How does a small helical protein grip the face of a β-sheet, where oily and polar side chains lie side by side? It has to cover the hydrophobic groups while leaving the polar ones with partners, or with access to water. Here the sheet belongs to an AprI/Inh family metalloprotease inhibitor from Pseudomonas, and the binder has 74 residues. All structures and effects on binding are a model's reasonable guesses, not measurements.

Target: MLLAFGVSGVAMADSQVLPRASEVAGRWQAKSQAGANCSFELQEKDRAVLDPQHCLTSILGFVANSWLVQPDGIVIAGAGLAMPMLFSRRDAGRYSARSKAGVTLWIERGDY

Starting binder: DVVEELVEFFYEEIPDSEIKKEFFEFLNAGLITGSSPEKGFLEFISYLYEKAKKDPKYKRAYKKLMKLIKRNQQ

Folding the sequences together gives this model.
Amino acid sequence: MLLAFGVSGVAMADSQVLPRASEVAGRWQAKSQAGANCSFELQEKDRAVLDPQHCLTSILGFVANSWLVQPDGIVIAGAGLAMPMLFSRRDAGRYSARSKAGVTLWIERGDY
Amino acid sequence: DVVEELVEFFYEEIPDSEIKKEFFEFLNAGLITGSSPEKGFLEFISYLYEKAKKDPKYKRAYKKLMKLIKRNQQ
């Protein structure tokens, strides 16, 4: 393929293929190494986060209210003094982060 | 305070005055639109990503910011 881009050029091409917010929005599951498991929603409108069980809040340590897709994964931010958390892409629809306490957290695309 | 930490980061790690000014403009715009500072910050991340495609100084700034976010988790 003539498009065997220079290494730097190909890397930028990967960055240009970010999923749209409409493609990422929907139902998700949050899981923690400690056994927590709850559902939440990423909304396309306003890039909002819905956490009706307040379970994601307890897992994250802050009230999540916003999200953004980036090349490395999904950034989740919330109210208060917390730094946004980057959930790094591991597989299709499966992302992970490690909290400051060293607990591994996952968010995964829900089937429902 | 995470906002203060980000302000200090931009003063110490991002030497370009234009990028620092843009950071504060995005935070203020979030407040003006009835959003919160955290939404303004996410919009700034998106802005840096788009500018980084064409401008090496923005690419360096974007990489430093994303490294800070990831490092702060661990």

Each design adds substitutions to the best design so far, initially the starting binder, and is compared with it.

The first design is E38Q+L42F+M66F. Binder E38 hydrogen-bonds to the target's N65 and A79 backbone, L42 nestles among target S66, W67, L68, V75 and A77, and M66 grazes target V75 and L86. Predicted affinity falls sharply, and the model cannot place the binder reliably. Phenylalanine may overfill the space at 42, though any of the three could be responsible.

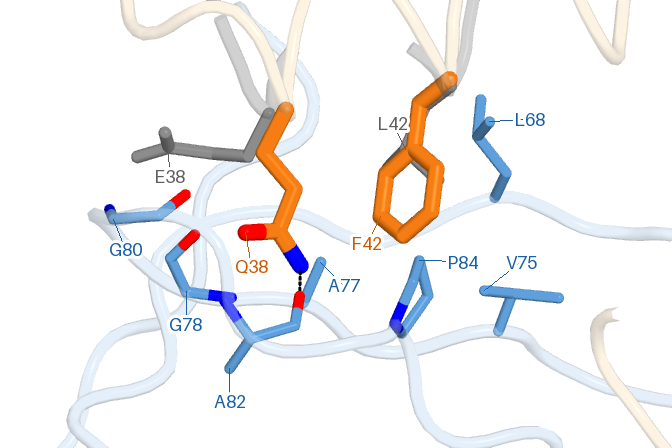
L42F and E38Q near target L68, V75 and A77, with old side chains gray, new ones orange and target residues blue. Here and below, any dashes link polar atoms that lie close in one sampled model; some don't hold up in repeat predictions, and the text doesn't count them.

Y62W enlarges a binder ring that leans on target Q70 and hydrogen-bonds to it. The prediction is essentially unchanged, so tyrosine stays. Tryptophan keeps a hydrogen bond to Q70 and rests against target P71, apparently an even exchange.

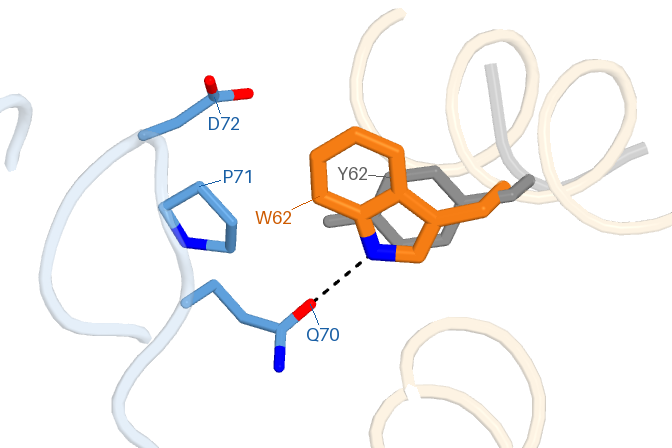
Y62W beside target Q70 and P71.

In L68K+N72F+Q73E, binder L68 and N72 start against target M83, while Q73 touches target M85 and L86 and hydrogen-bonds to the L86 backbone. This design comes out far behind in the prediction, with no dependable binding pose. New charges beside a hydrophobic patch may be costly, since burying them strips away water.

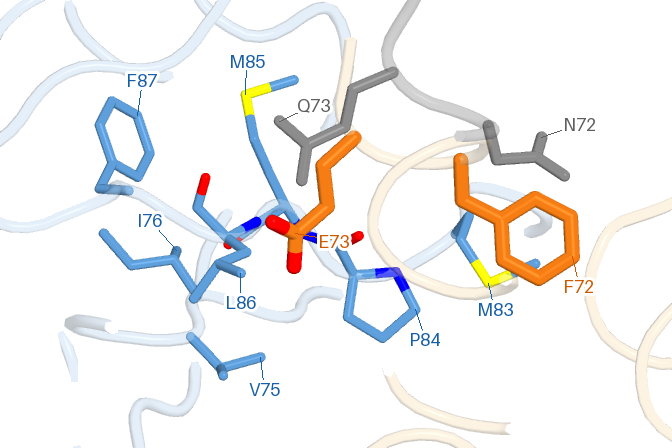
Q73E and N72F, overlaid on the earlier pose, near target M83, M85 and L86.

S46Q lengthens a serine on binder helix 3 that touches target L68. Predicted affinity rises, making this the best design so far. Glutamine keeps the L68 contact and adds a hydrogen bond to target Q70, although binder K39 leaves target S66. The extra reach probably lets one side chain serve both a nonpolar and a polar neighbor.

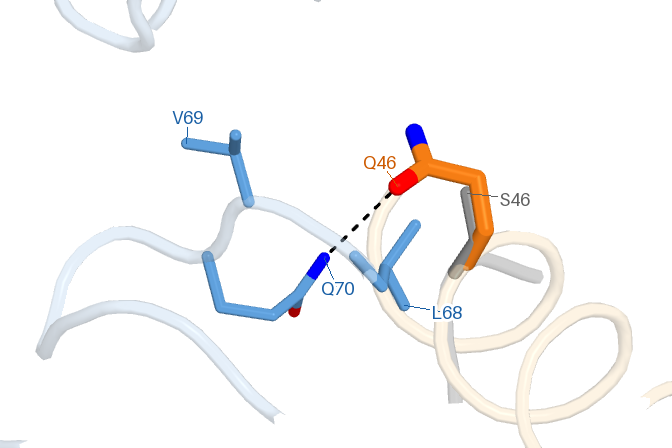
S46Q with target L68, V69 and Q70.

Y49L+Y62F+Q73E alters the binder's Y49, which lies against target L18 and P71, along with the hydrogen-bond partners of target Q70 and L86. The result is a large drop in predicted affinity and an uncertain placement. Losing a ring at 49, a hydroxyl at 62 or an amide at 73 could each contribute.

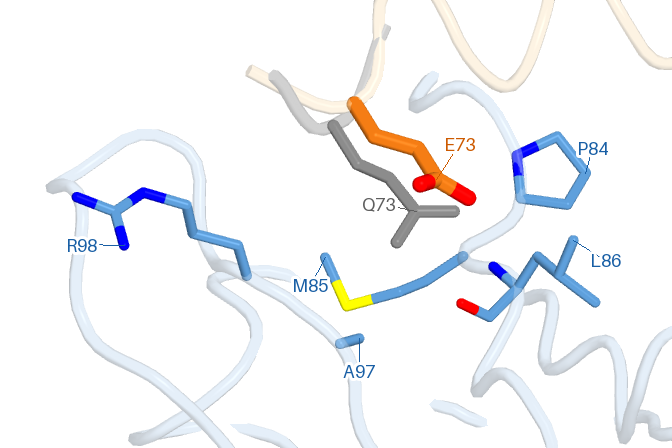
Q73E, overlaid on the earlier pose, near target M85 and L86.

Next comes K39P+K53N+Y62Q. Binder K39 now hydrogen-bonds to the target's D46 backbone, K53 has no lasting contact, and Y62 sits against target Q70. The prediction puts this design well behind. Q62 keeps a hydrogen bond to Q70 but loses the ring's packing, and P39 makes no stable contact. Binder Q46 and E38 also lose their bonds to target Q70 and A79, perhaps because proline distorts helix 3.

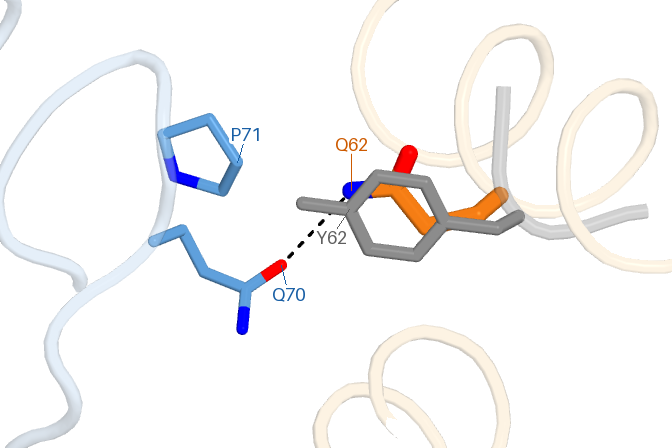
Y62Q next to target Q70 and P71.

F9R+F10I+E43D replaces two binder phenylalanines without regular target contacts and a glutamate that by now only brushes target R47. The design comes out ahead in the prediction, and all three substitutions are carried forward. D43 forms a salt bridge with R47, R9 lies against target M83, and I10 stays off the interface. The shorter acid may position its charge better, but its share of the gain is unknown.

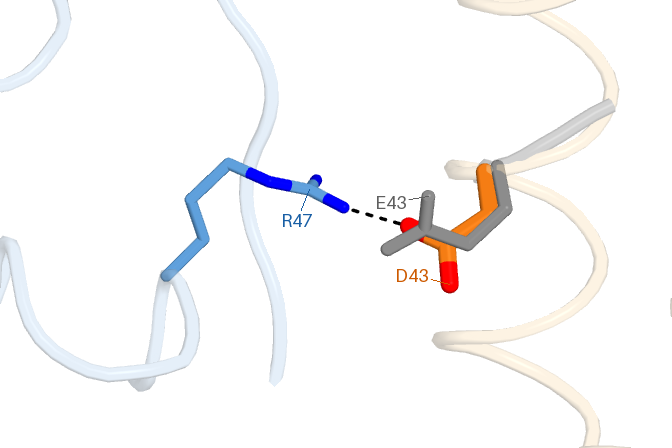
E43D facing target R47.

V2E puts an acid in place of a binder valine touching target A82. Predicted affinity holds level, and the substitution is not kept. Glutamate touches target G80 instead, suggesting that this edge position tolerates either chemistry.

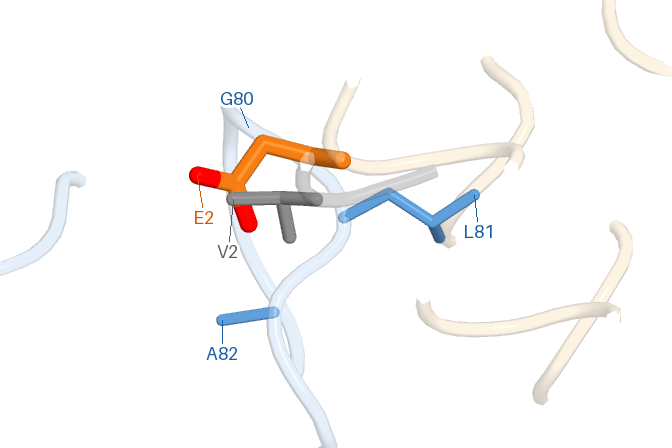
V2E near target G80, L81 and A82.

V2E+S36T+L68Y combines that substitution with changes to binder S36, which skims target N65 and S66, and binder L68, which meets target M83. Predicted affinity rises, and this becomes the best design so far. Y68 stays against M83, E2 only brushes the target, and T36 has no lasting contact. Binder Q74 gains a backbone hydrogen bond with target K100. Since V2E alone was neutral, the other two are likelier causes; an aromatic ring often suits methionine's polarizable sulfur.

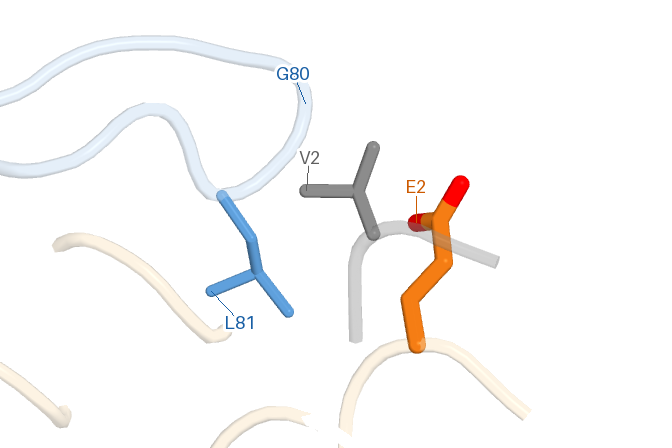
V2E near target G80 and L81, with the old binder overlaid on the new pose.

In E38L+K39A+R71D, binder E38 starts out hydrogen-bonded to target N65, K39 lies near the like-charged target R47, and R71 has no regular partner. Predicted affinity falls a long way. L38 merely grazes target G78, G80 and A82, while A39 and D71 skim target S66 and K100, respectively. Any relief from charge repulsion seems outweighed, possibly by the lost bond to N65.

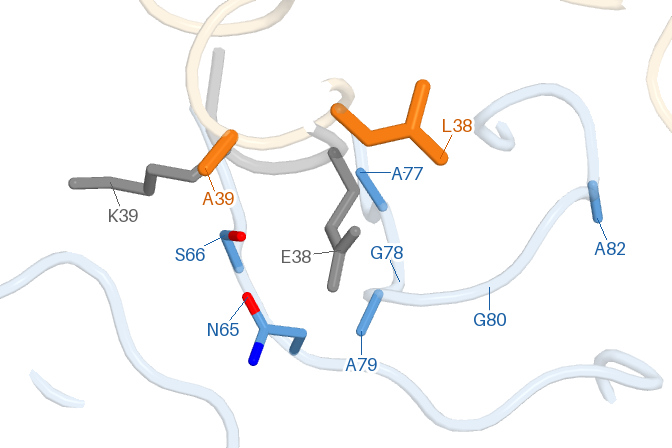
E38L and K39A near target N65, S66 and G78.

F41V shrinks a binder side chain that covers target M83 and P84. It comes out behind in the prediction. Valine hardly reaches P84 and loses M83, so this position probably needs a large hydrophobic surface.

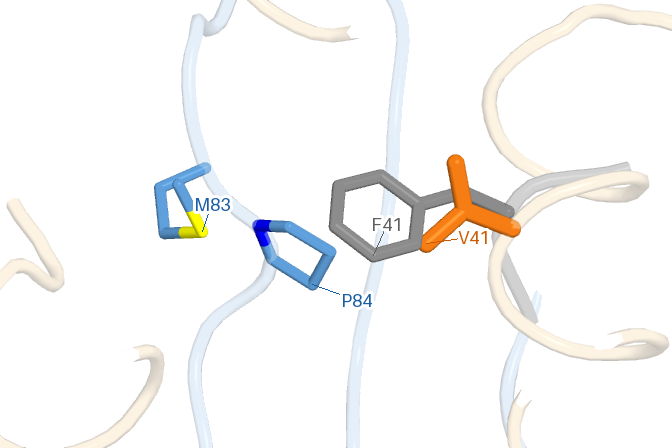
F41V opposite target M83 and P84.

E38L+F41L+Y47I changes the binder's partner for target N65, the ring over target M83 and P84, and a tyrosine without stable target contact. Predicted affinity is much lower. L38 retains only target G78, L41 retains only P84, and I47 stays clear of the target. Losing both the hydrogen bond and the cover over M83 may compound the cost.

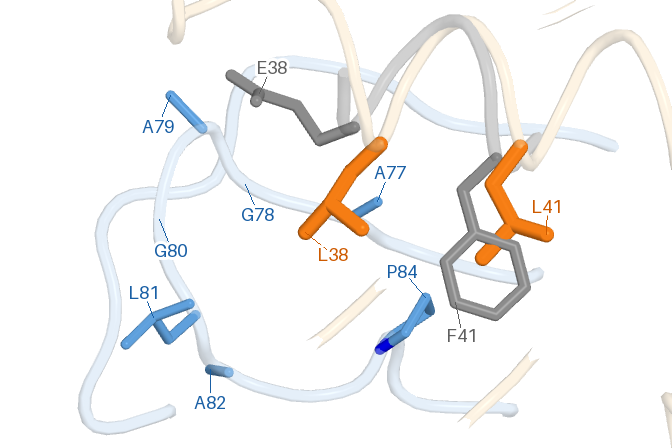
E38L and F41L near target G78 and P84.

With E22D+E38L+R71D, the only replaced residue in regular contact is binder E38, at target N65 and G78. The design trails badly in the prediction. L38 settles against target A77, G80 and P84, while D22 and D71 find no lasting partners. Nonpolar contact here apparently does not replace the bond to N65.

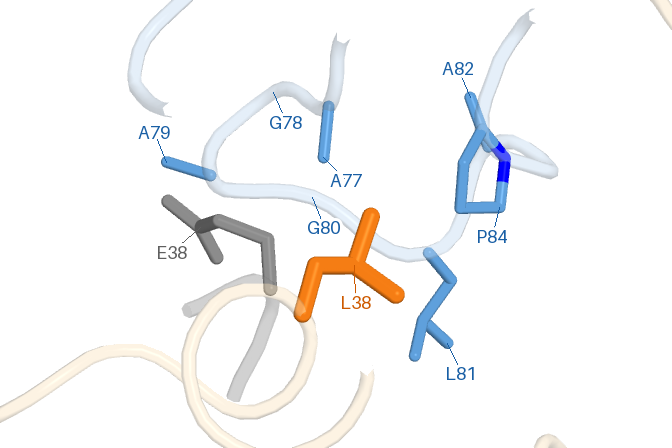
E38L among target A77, G80 and P84.

N72S shortens a binder residue that only skims target M83. There is no clear change in predicted affinity, and asparagine stays. Serine brushes target M83 and K100, and the backbone bond to K100 passes from binder Q74 to Q73. The binder's tail seems able to rearrange at little cost.

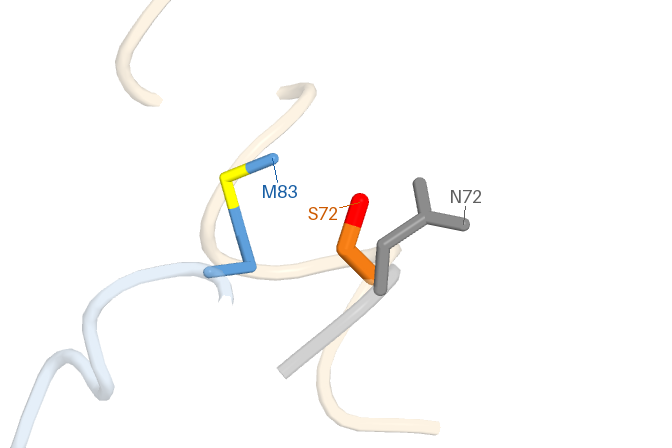
N72S beside target M83.

F26A+E38L+R71D replaces binder E38, the partner of target N65, and two residues without persistent target contacts. Predicted affinity drops steeply. L38 makes only glancing contact with target A77, G78 and G80, and A26 and D71 make no stable contact. The N65 bond is gone again, and removing the ring at 26 might also loosen the binder's fold.

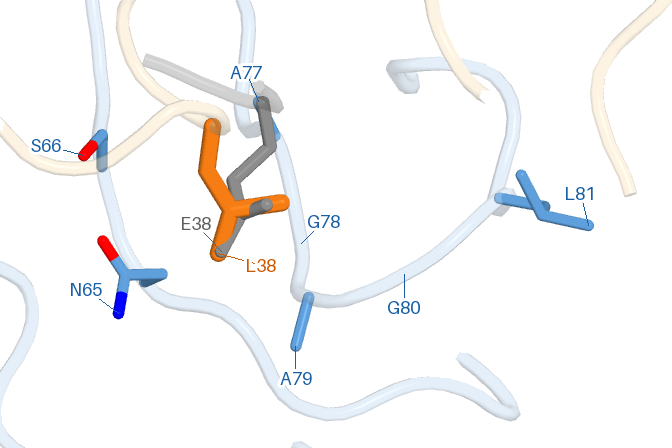
E38L near target N65, A77 and G78.

E13L replaces an acid on binder helix 1 that has no regular contact with the target. Predicted affinity falls. Leucine has none either, and although binder Q74 loses its backbone bond to target K100, the contacts offer no clear explanation.

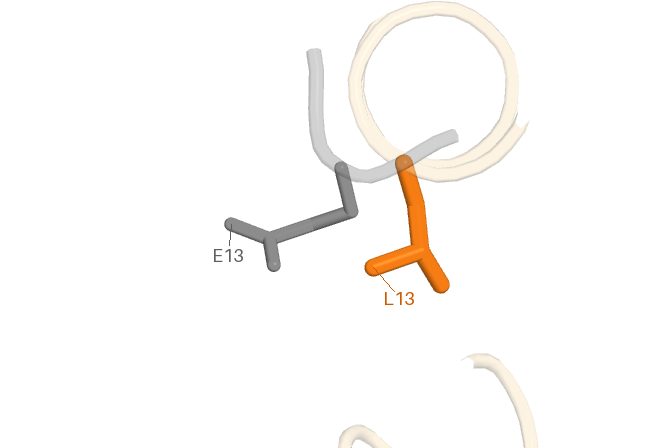
E13L, with no target residue close enough to be drawn.

R71D on its own reverses a binder charge that has no lasting target partner. The prediction is about even, so arginine stays. Aspartate just brushes target K100. Its neutrality points toward E38L as the shared problem in the designs containing both, though E38L is never tested alone.

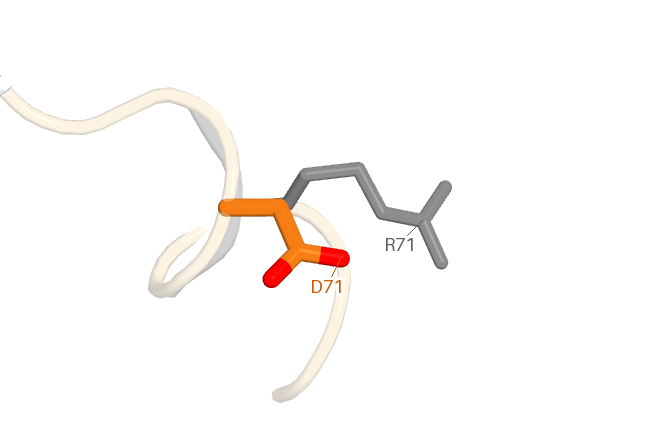
R71D, with no target residue near enough to show.

T36S+Y49K+Y68L restores two starting residues and introduces a lysine. Binder T36 has no regular contact, Y49 covers target L18 and P71, and Y68 meets target M83. The design lands far behind in the prediction, without a trustworthy pose. Earlier designs docked with S36 and L68, which casts suspicion on lysine as a poor substitute for the ring at 49.

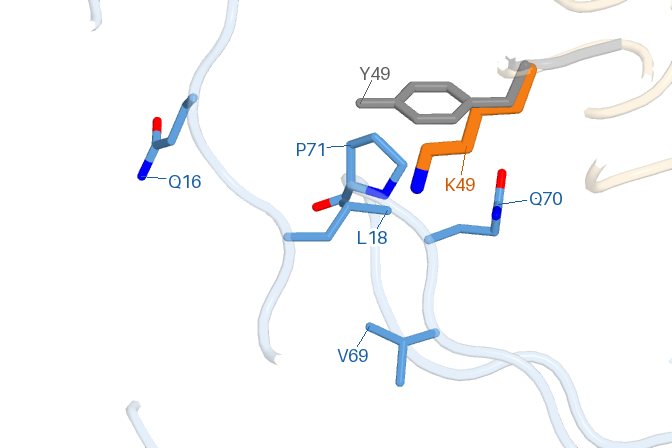
Y49K, overlaid on the earlier pose, near target L18 and P71.

The best design overall carries V2E+F9R+F10I+S36T+E43D+S46Q+L68Y. It comes out far ahead of the starting binder in the prediction, with a confidently modelled interface.

Final binder: DEVEELVERIYEEIPDSEIKKEFFEFLNAGLITGSTPEKGFLDFIQYLYEKAKKDPKYKRAYKKLMKYIKRNQQ

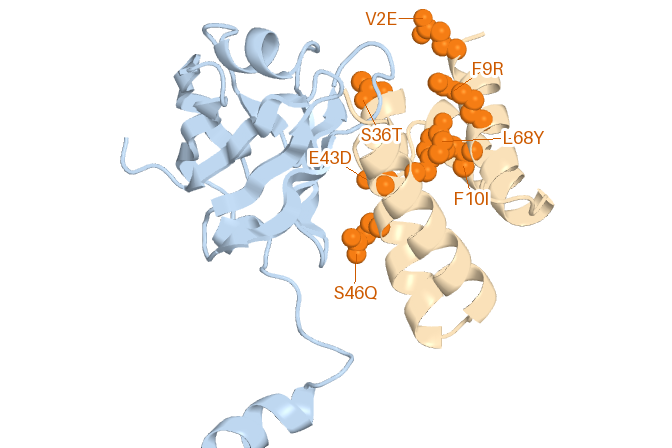
The final complex, with the target pale blue, the binder pale orange and the side chains that differ from the start as orange spheres.

For this target, the predictions favor a hydrophobic center with well-placed polar partners around it, carried mainly by binder helix 3. Binder L42 and I45 cover the sheet around target L68, F41 spans target M83 and P84, and Y49 covers target L18 and P71. From helix 4, binder Y68 meets target M83 and M66 meets target L86.

Among the polar contacts, the predictions favor glutamine at binder 46 and a hydrogen-bonding aromatic, tyrosine or tryptophan, at binder 62, both addressing target Q70. They also favor keeping binder E38 for target N65, an acid at 43 for target R47, and Q73 for the target's L86 backbone. Binder positions 2, 71 and 72 tolerate the alternatives tried.

The predictions argue against shrinking binder F41 and against leucine at 13, despite its distance from the interface. Less directly, because the evidence comes from combined substitutions, they disfavor leucine at binder 38, proline at 39, extra bulk at 42, loss of the ring at 49 and new charges at 68 or 73.